Sequence changes in a minibinder for dynein light chain

Target, eukaryotic dynein light chain: MDNEVEKADAKAATPASERLEAQVKSADMNEDMQQESIDVAQEAMHKFNIEKDIAHHIKKTFDERKGATWHCIVGRNFGSFVTHETKHFIYFYLGHVAILLFKTQ

Starting binder, 72 residues: GGLLIVKVIVDENHLAVTIEGKNIFILFNREKKNREEFIKELREYVKEHPEEAQLSEEELDQVIKKVEEVLQ

Predicted structure:
């Protein structure tokens, strides 16, 4: 056996035992969309290791499903000053990673 | 004058500021920054970008007071 760690199967819905803990820190967003943000971010974190790729996946998914233009920042330590469209803003953690997702125009 | 509802959210890596009724979100990196540095950055941004910041001087003073309360 090599040292390869078997990862959990990638499914349409990640099993609850393999999902990162989600903590919504601030939101101006309806509850269904908040949950969708978390679910898409869980998928992105499972698929990608680089913060830029995780952020791009979340942004693209929301542009496709909700209409442009969404913006996403993913990281452990960053600064920002943003203005967002009403009811289209969420700031949350998945595990130790902070995720900022919001819409403009 | 009107009283703002200012929320300051503090975690290990960030300080976040939101204001009820305004569509702005301000996130500061907490690592290696003290309270005075956060306040200085906020004042400088509001002075340089008044139409984007959406804060009067009185409103900014309320935000700063809340930041001071939470960080002490």

The site lay along the edge of a target sheet. The binder's third strand paired with it through backbone hydrogen bonds from Leu27 to target Ser80 and Phe25 to target Val82, extended by loop residue Asn23 to target His84. Binder Phe25 and Leu27 covered a patch around target Tyr91, while binder Ile24, Ile26 and Tyr45 gathered around target Phe81.

All structures were computed, and each statement about binding is a prediction from a modeled interface, not a measurement. Every candidate was made from, and compared with, the best design so far, called the parent sequence. Residues numbered above 72 are the target's, and the rest are the binder's unless marked.

The first candidate was Ala16Leu + Asn29Tyr. Ala16, on the second strand, had grazed Tyr91, and Asn29, on the third, had rested against Asn77. The pair was predicted to bind far worse. No reliable pose emerged, so crowding by either larger side chain was only a guess.

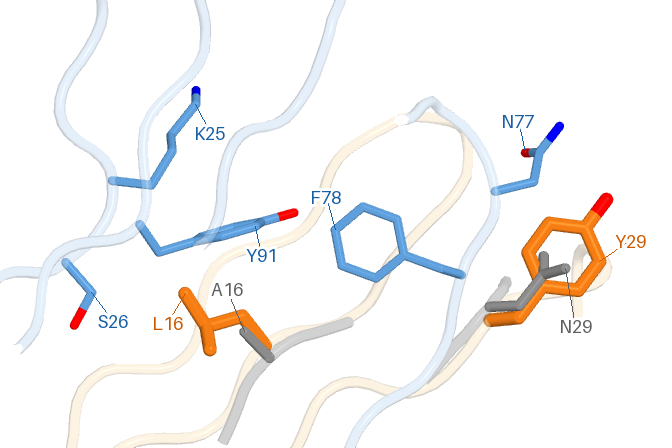
Ala16Leu + Asn29Tyr near target Asn77, Phe78 and Tyr91, with old side chains in gray, new ones in orange and target residues in blue. In every panel, a dashed line is a polar contact in that particular model; the text counts only contacts that most of the models share.

Leu27Met changed a third-strand residue that lay against Phe78 and Tyr91. It came out behind in the prediction. Methionine kept both contacts and the backbone bond to Ser80, so the cause was unclear; perhaps it gave up leucine's branched fit and added nothing in return.

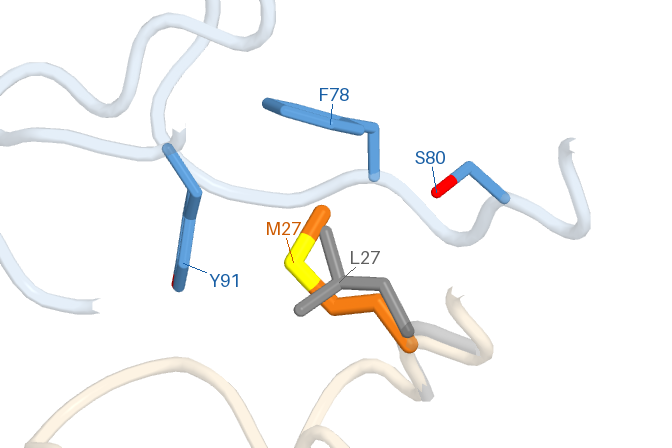
Leu27Met beside target Phe78, Ser80 and Tyr91.

Ile24Trp enlarged a third-strand side chain that had pressed on Phe81. This candidate was expected to be a weaker binder. Tryptophan lost that contact and only brushed Val82, Thr83 and His84, suggesting that its ring was too bulky for isoleucine's place.

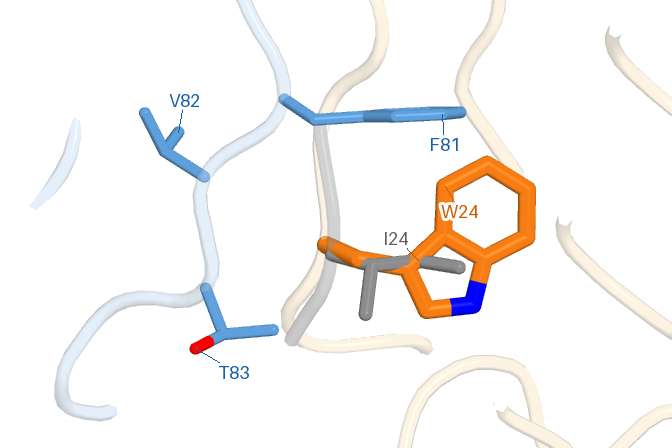
Ile24Trp with target Phe81, Val82 and Thr83.

Ile26Val + Tyr45His altered two neighbors of Phe81, on the third strand and first helix respectively. Predicted binding was about the same, and the parent sequence was retained. Both smaller residues still reached Phe81, which probably explained the tolerance.

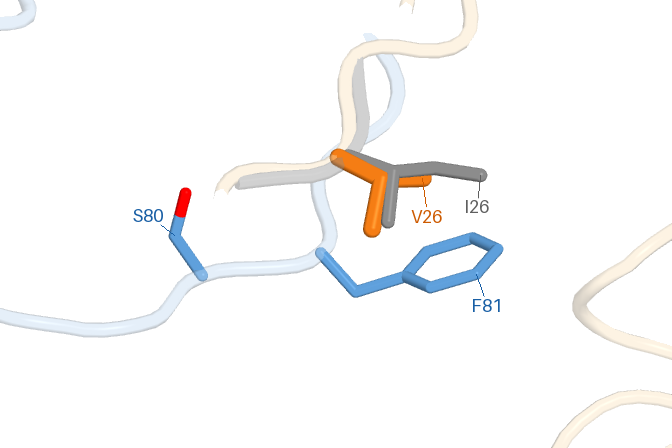
Ile26Val next to target Ser80 and Phe81.

His14Ser + Asn23Val came next. His14, on the second strand, had hydrogen-bonded to Tyr93 and the Phe78 backbone, and Asn23 to Thr86 and the His84 backbone. The candidate badly underperformed in silico. It could not be placed on the target with confidence; lost side-chain hydrogen bonds were a plausible cause, but neither change was isolated.

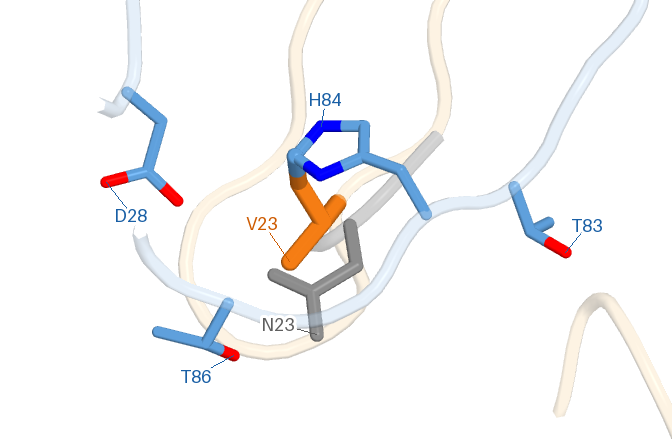
Asn23Val among target Asp28, Thr83, His84 and Thr86.

Ile9Lys replaced a first-strand residue that had only skimmed target Lys25 and Ser26. It was predicted to strengthen binding and entered the parent sequence. Lys9 hydrogen-bonded to the backbone of target Lys25, so a long side chain with a donor at its tip seemed to suit this spot. Elsewhere, Asn13 gained contact with Arg76 and hydrogen bonds to Tyr93, while His14 lost its bond to Tyr93 and Phe25 its packing with Val82.

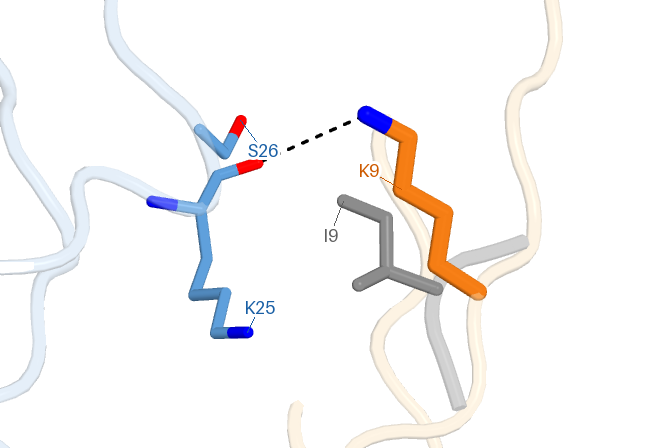
Ile9Lys beside target Lys25 and Ser26.

Phe28Tyr added a hydroxyl to a third-strand ring in faint contact with Phe78. The candidate came out far behind in the prediction. Tyr28 had no lasting target contact, although His14, Ile24 and Phe25 gained some. The interface did not explain so large a drop.

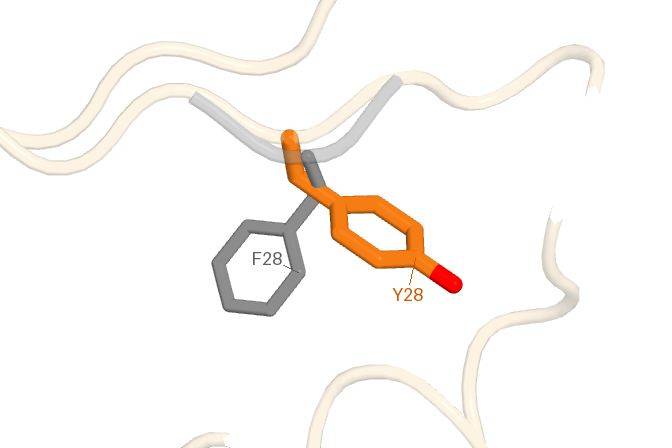
Phe28Tyr, with no target residue near enough to be drawn.

Asn23Phe put a ring in the loop where asparagine had hydrogen-bonded to His84 and Thr86. It was predicted to weaken binding. Phenylalanine kept the backbone pairing and lay against both residues, but lost the Thr86 bond and an additional bond to the His84 backbone. Nonpolar contact apparently could not replace the amide's hydrogen bonds.

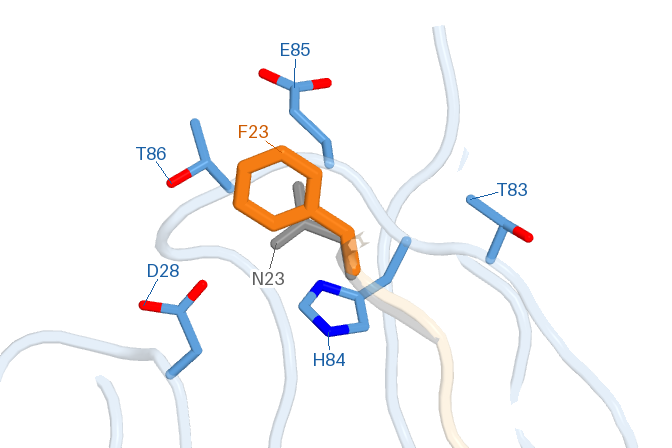
Asn23Phe near target His84, Glu85 and Thr86.

Asp11Glu lengthened an acidic loop residue that had touched target Lys25 and hydrogen-bonded to Tyr91 and Tyr93. It outperformed the parent sequence in silico and was carried forward with Ile9Lys. Glu11 traded the tyrosines for a salt bridge to target Lys25, probably helped by its extra reach. Asn13 lost its bonds to Tyr93, but Phe38 settled against Gly79 and Ser80, and Leu42 against Phe81, so helix packing may also have contributed.

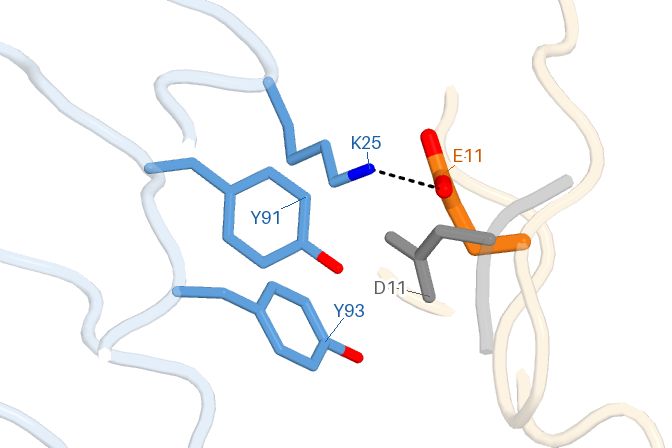
Asp11Glu with target Lys25, Tyr91 and Tyr93.

Leu27Met was tried again in this new background, where leucine still met Phe78, Tyr91 and the Ser80 backbone. The candidate was expected to be a much weaker binder. Methionine preserved those contacts and Phe25 regained Val82, leaving the penalty unexplained.

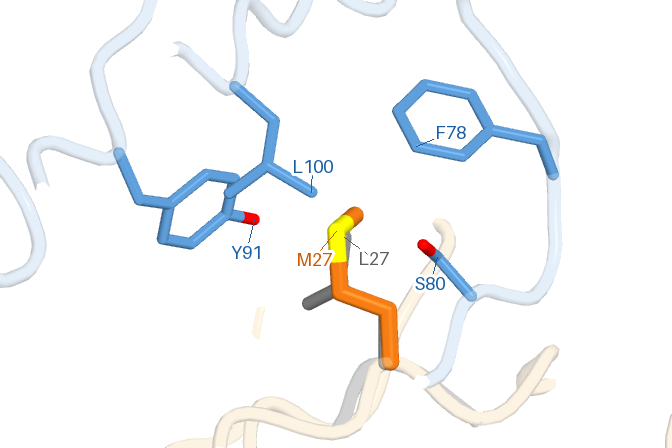
Leu27Met among target Phe78, Ser80, Tyr91 and Leu100.

Leu3Lys placed a charge near the binder's N-terminus, at a loop position with no stable target contact. It was predicted to bind far worse. Lys3 made no stable contact either, but Leu55 came away from Phe81. The effect was presumably indirect, perhaps through the binder's own packing.

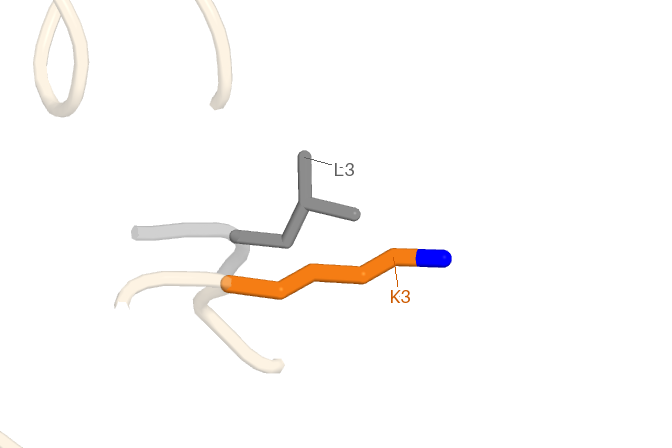
Leu3Lys, with the old binder laid onto the new pose and no target residue close enough to draw.

Glu12Phe + Ala53Arg changed two loop residues: Glu12 had grazed His96, and Ala53 had sat against Phe81. Together they were predicted to weaken binding greatly. Phe12 found no steady partner. Arg53 touched Phe81 and hydrogen-bonded to its backbone, but Tyr45 lost contact with that residue. Arginine may have crowded the cluster, though Phe12 could equally have been responsible.

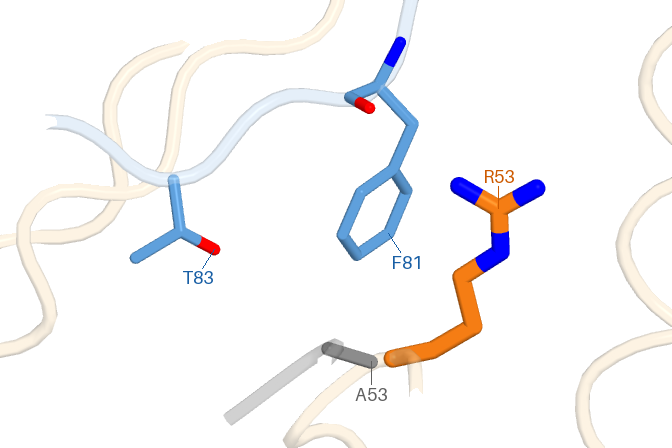
Ala53Arg beside target Phe81 and Thr83.

Tyr45Phe removed the hydroxyl from a helix residue resting on Phe81. It fell far behind in the prediction. The ring still met Phe81, so the contacts offered no explanation. Since histidine had been tolerated here alongside Ile26Val, a polar group on the ring may matter.

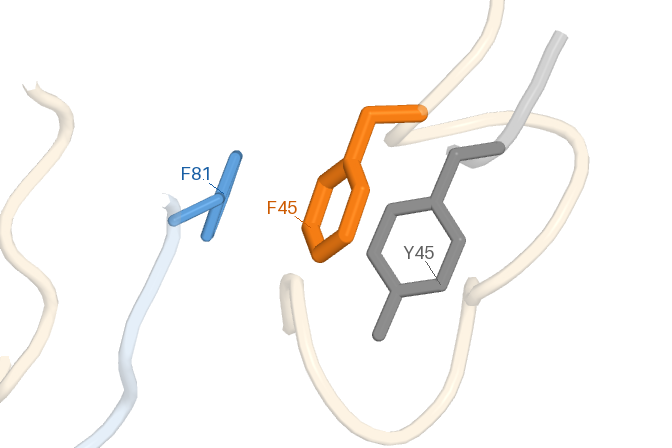
Tyr45Phe and target Phe81, with the old binder laid onto the new pose.

Phe25Ala + Leu27Ile altered the middle of the paired strand, where Phe25 had contacted Phe89, Tyr91 and Leu100, and Leu27 had contacted Phe78 and Tyr91. The result was expected to be a far weaker binder. No trustworthy pose was found. Losing the ring's hydrophobic surface was a likely factor, but could not be separated from isoleucine's different branching.

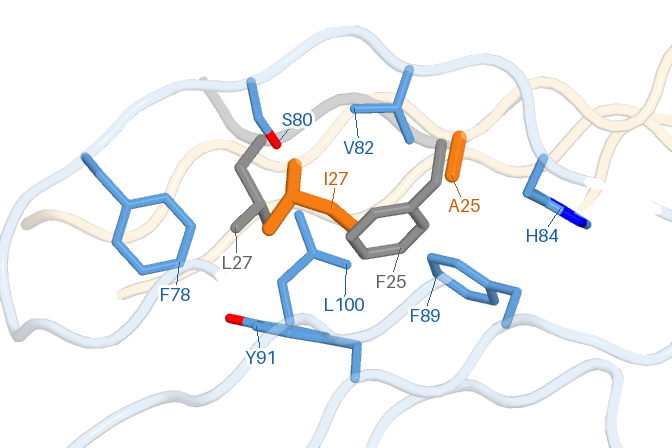
Phe25Ala + Leu27Ile with target Phe78, Val82, Phe89, Tyr91 and Leu100.

His14Met + Asn29Phe made two polar strand positions hydrophobic. His14 had touched Phe78 and hydrogen-bonded to its backbone, while Asn29 had brushed Asn77, Phe78 and Gly79. This candidate underperformed in silico by a wide margin. Its placement was uncertain; possibly the target loop's backbone preferred polar neighbors.

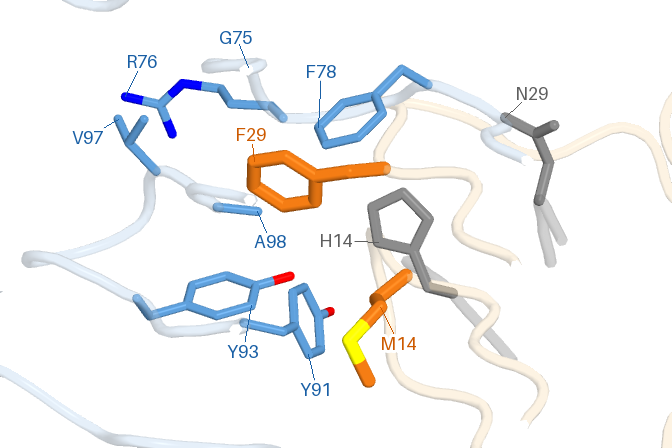
His14Met + Asn29Phe laid onto the earlier design's pose, near target Arg76, Phe78, Tyr91 and Tyr93.

Phe25Leu swapped the ring lying against Phe89, Tyr91 and Leu100 for a smaller aliphatic group. It was predicted to bind much worse. Leu25 kept the backbone pairing and touched Val82 and Phe89, but no longer reached Tyr91 or Leu100. Although His14 and Ala16 picked up Tyr91, the patch appeared to need phenylalanine's breadth.

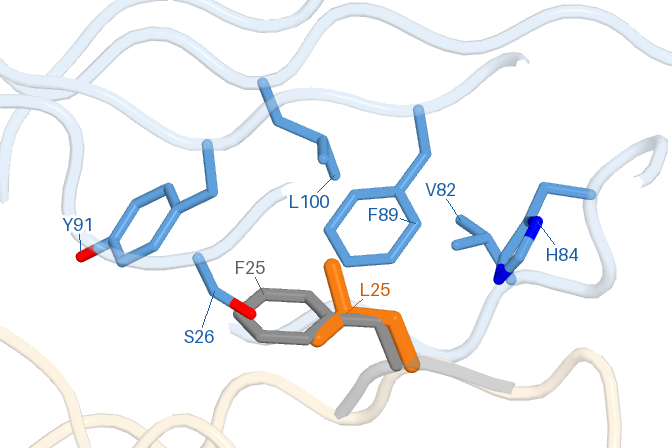
Phe25Leu among target Val82, Phe89, Tyr91 and Leu100.

Leu27Arg + Asn34Gly replaced the leucine against Phe78 and Tyr91, and a first-helix residue with no steady target contact. The candidate came out ahead in the prediction, and both changes were kept. Arg27 retained leucine's packing and the Ser80 pairing, and added hydrogen bonds to Tyr91, Tyr93 and the backbones of Arg76 and Phe78. Glu11 left its salt bridge with target Lys25 to bond with both tyrosines, and His14 lost its bond to Phe78. Arginine's stalk plausibly stood in for leucine while its tip reached polar groups, although its effect was not separated from that of Gly34.

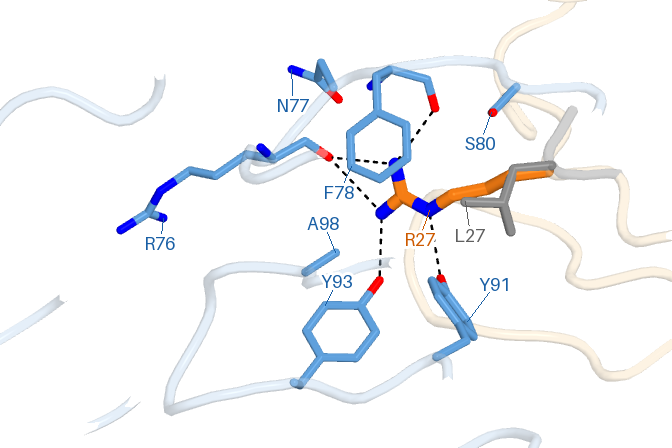
Leu27Arg with target Arg76, Phe78, Ser80, Tyr91 and Tyr93.

The best design overall carried Ile9Lys + Asp11Glu + Leu27Arg + Asn34Gly and was predicted to bind far better than the start, with a confidently modeled interface.

Final sequence: GGLLIVKVKVEENHLAVTIEGKNIFIRFNREKKGREEFIKELREYVKEHPEEAQLSEEELDQVIKKVEEVLQ

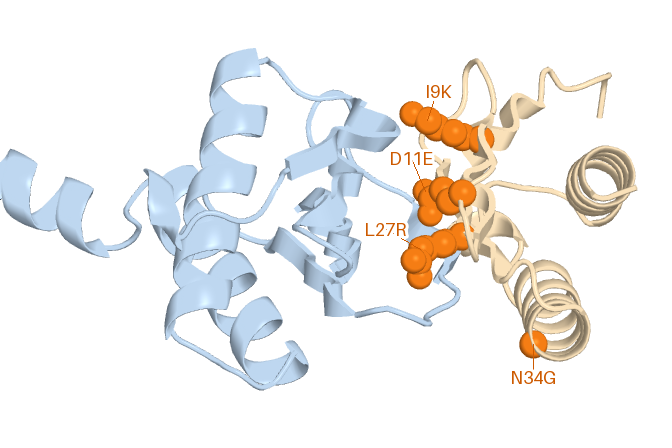
The whole final complex, with the target in pale blue, the binder in pale orange and side chains that differ from the start as orange spheres.

The predictions favored a binder strand paired with target Ser80, Val82 and His84. Along it they preferred asparagine at 23 for hydrogen bonds to His84 and Thr86, and phenylalanine at 25 to span Val82, Phe89, Tyr91 and Leu100. At 27 they favored arginine, tested only with Gly34, which combined packing with hydrogen bonding. Target Phe81 was best surrounded by compact branched residues at 24 and 26 and a ring bearing a polar group at 45, supported by Leu42, Ala53 and Leu55. At the rim, lysine at 9 suited the backbone of target Lys25, and glutamate at 11 could engage that lysine or the two tyrosines.

The predictions argued against tryptophan at 24, phenylalanine at 23 or 45, a smaller residue at 25 and methionine at 27. They also disfavored the paired changes that replaced His14, put a ring at 29 or enlarged Ala53. Leu3 and Phe28 were better retained, despite having little or no contact with the target.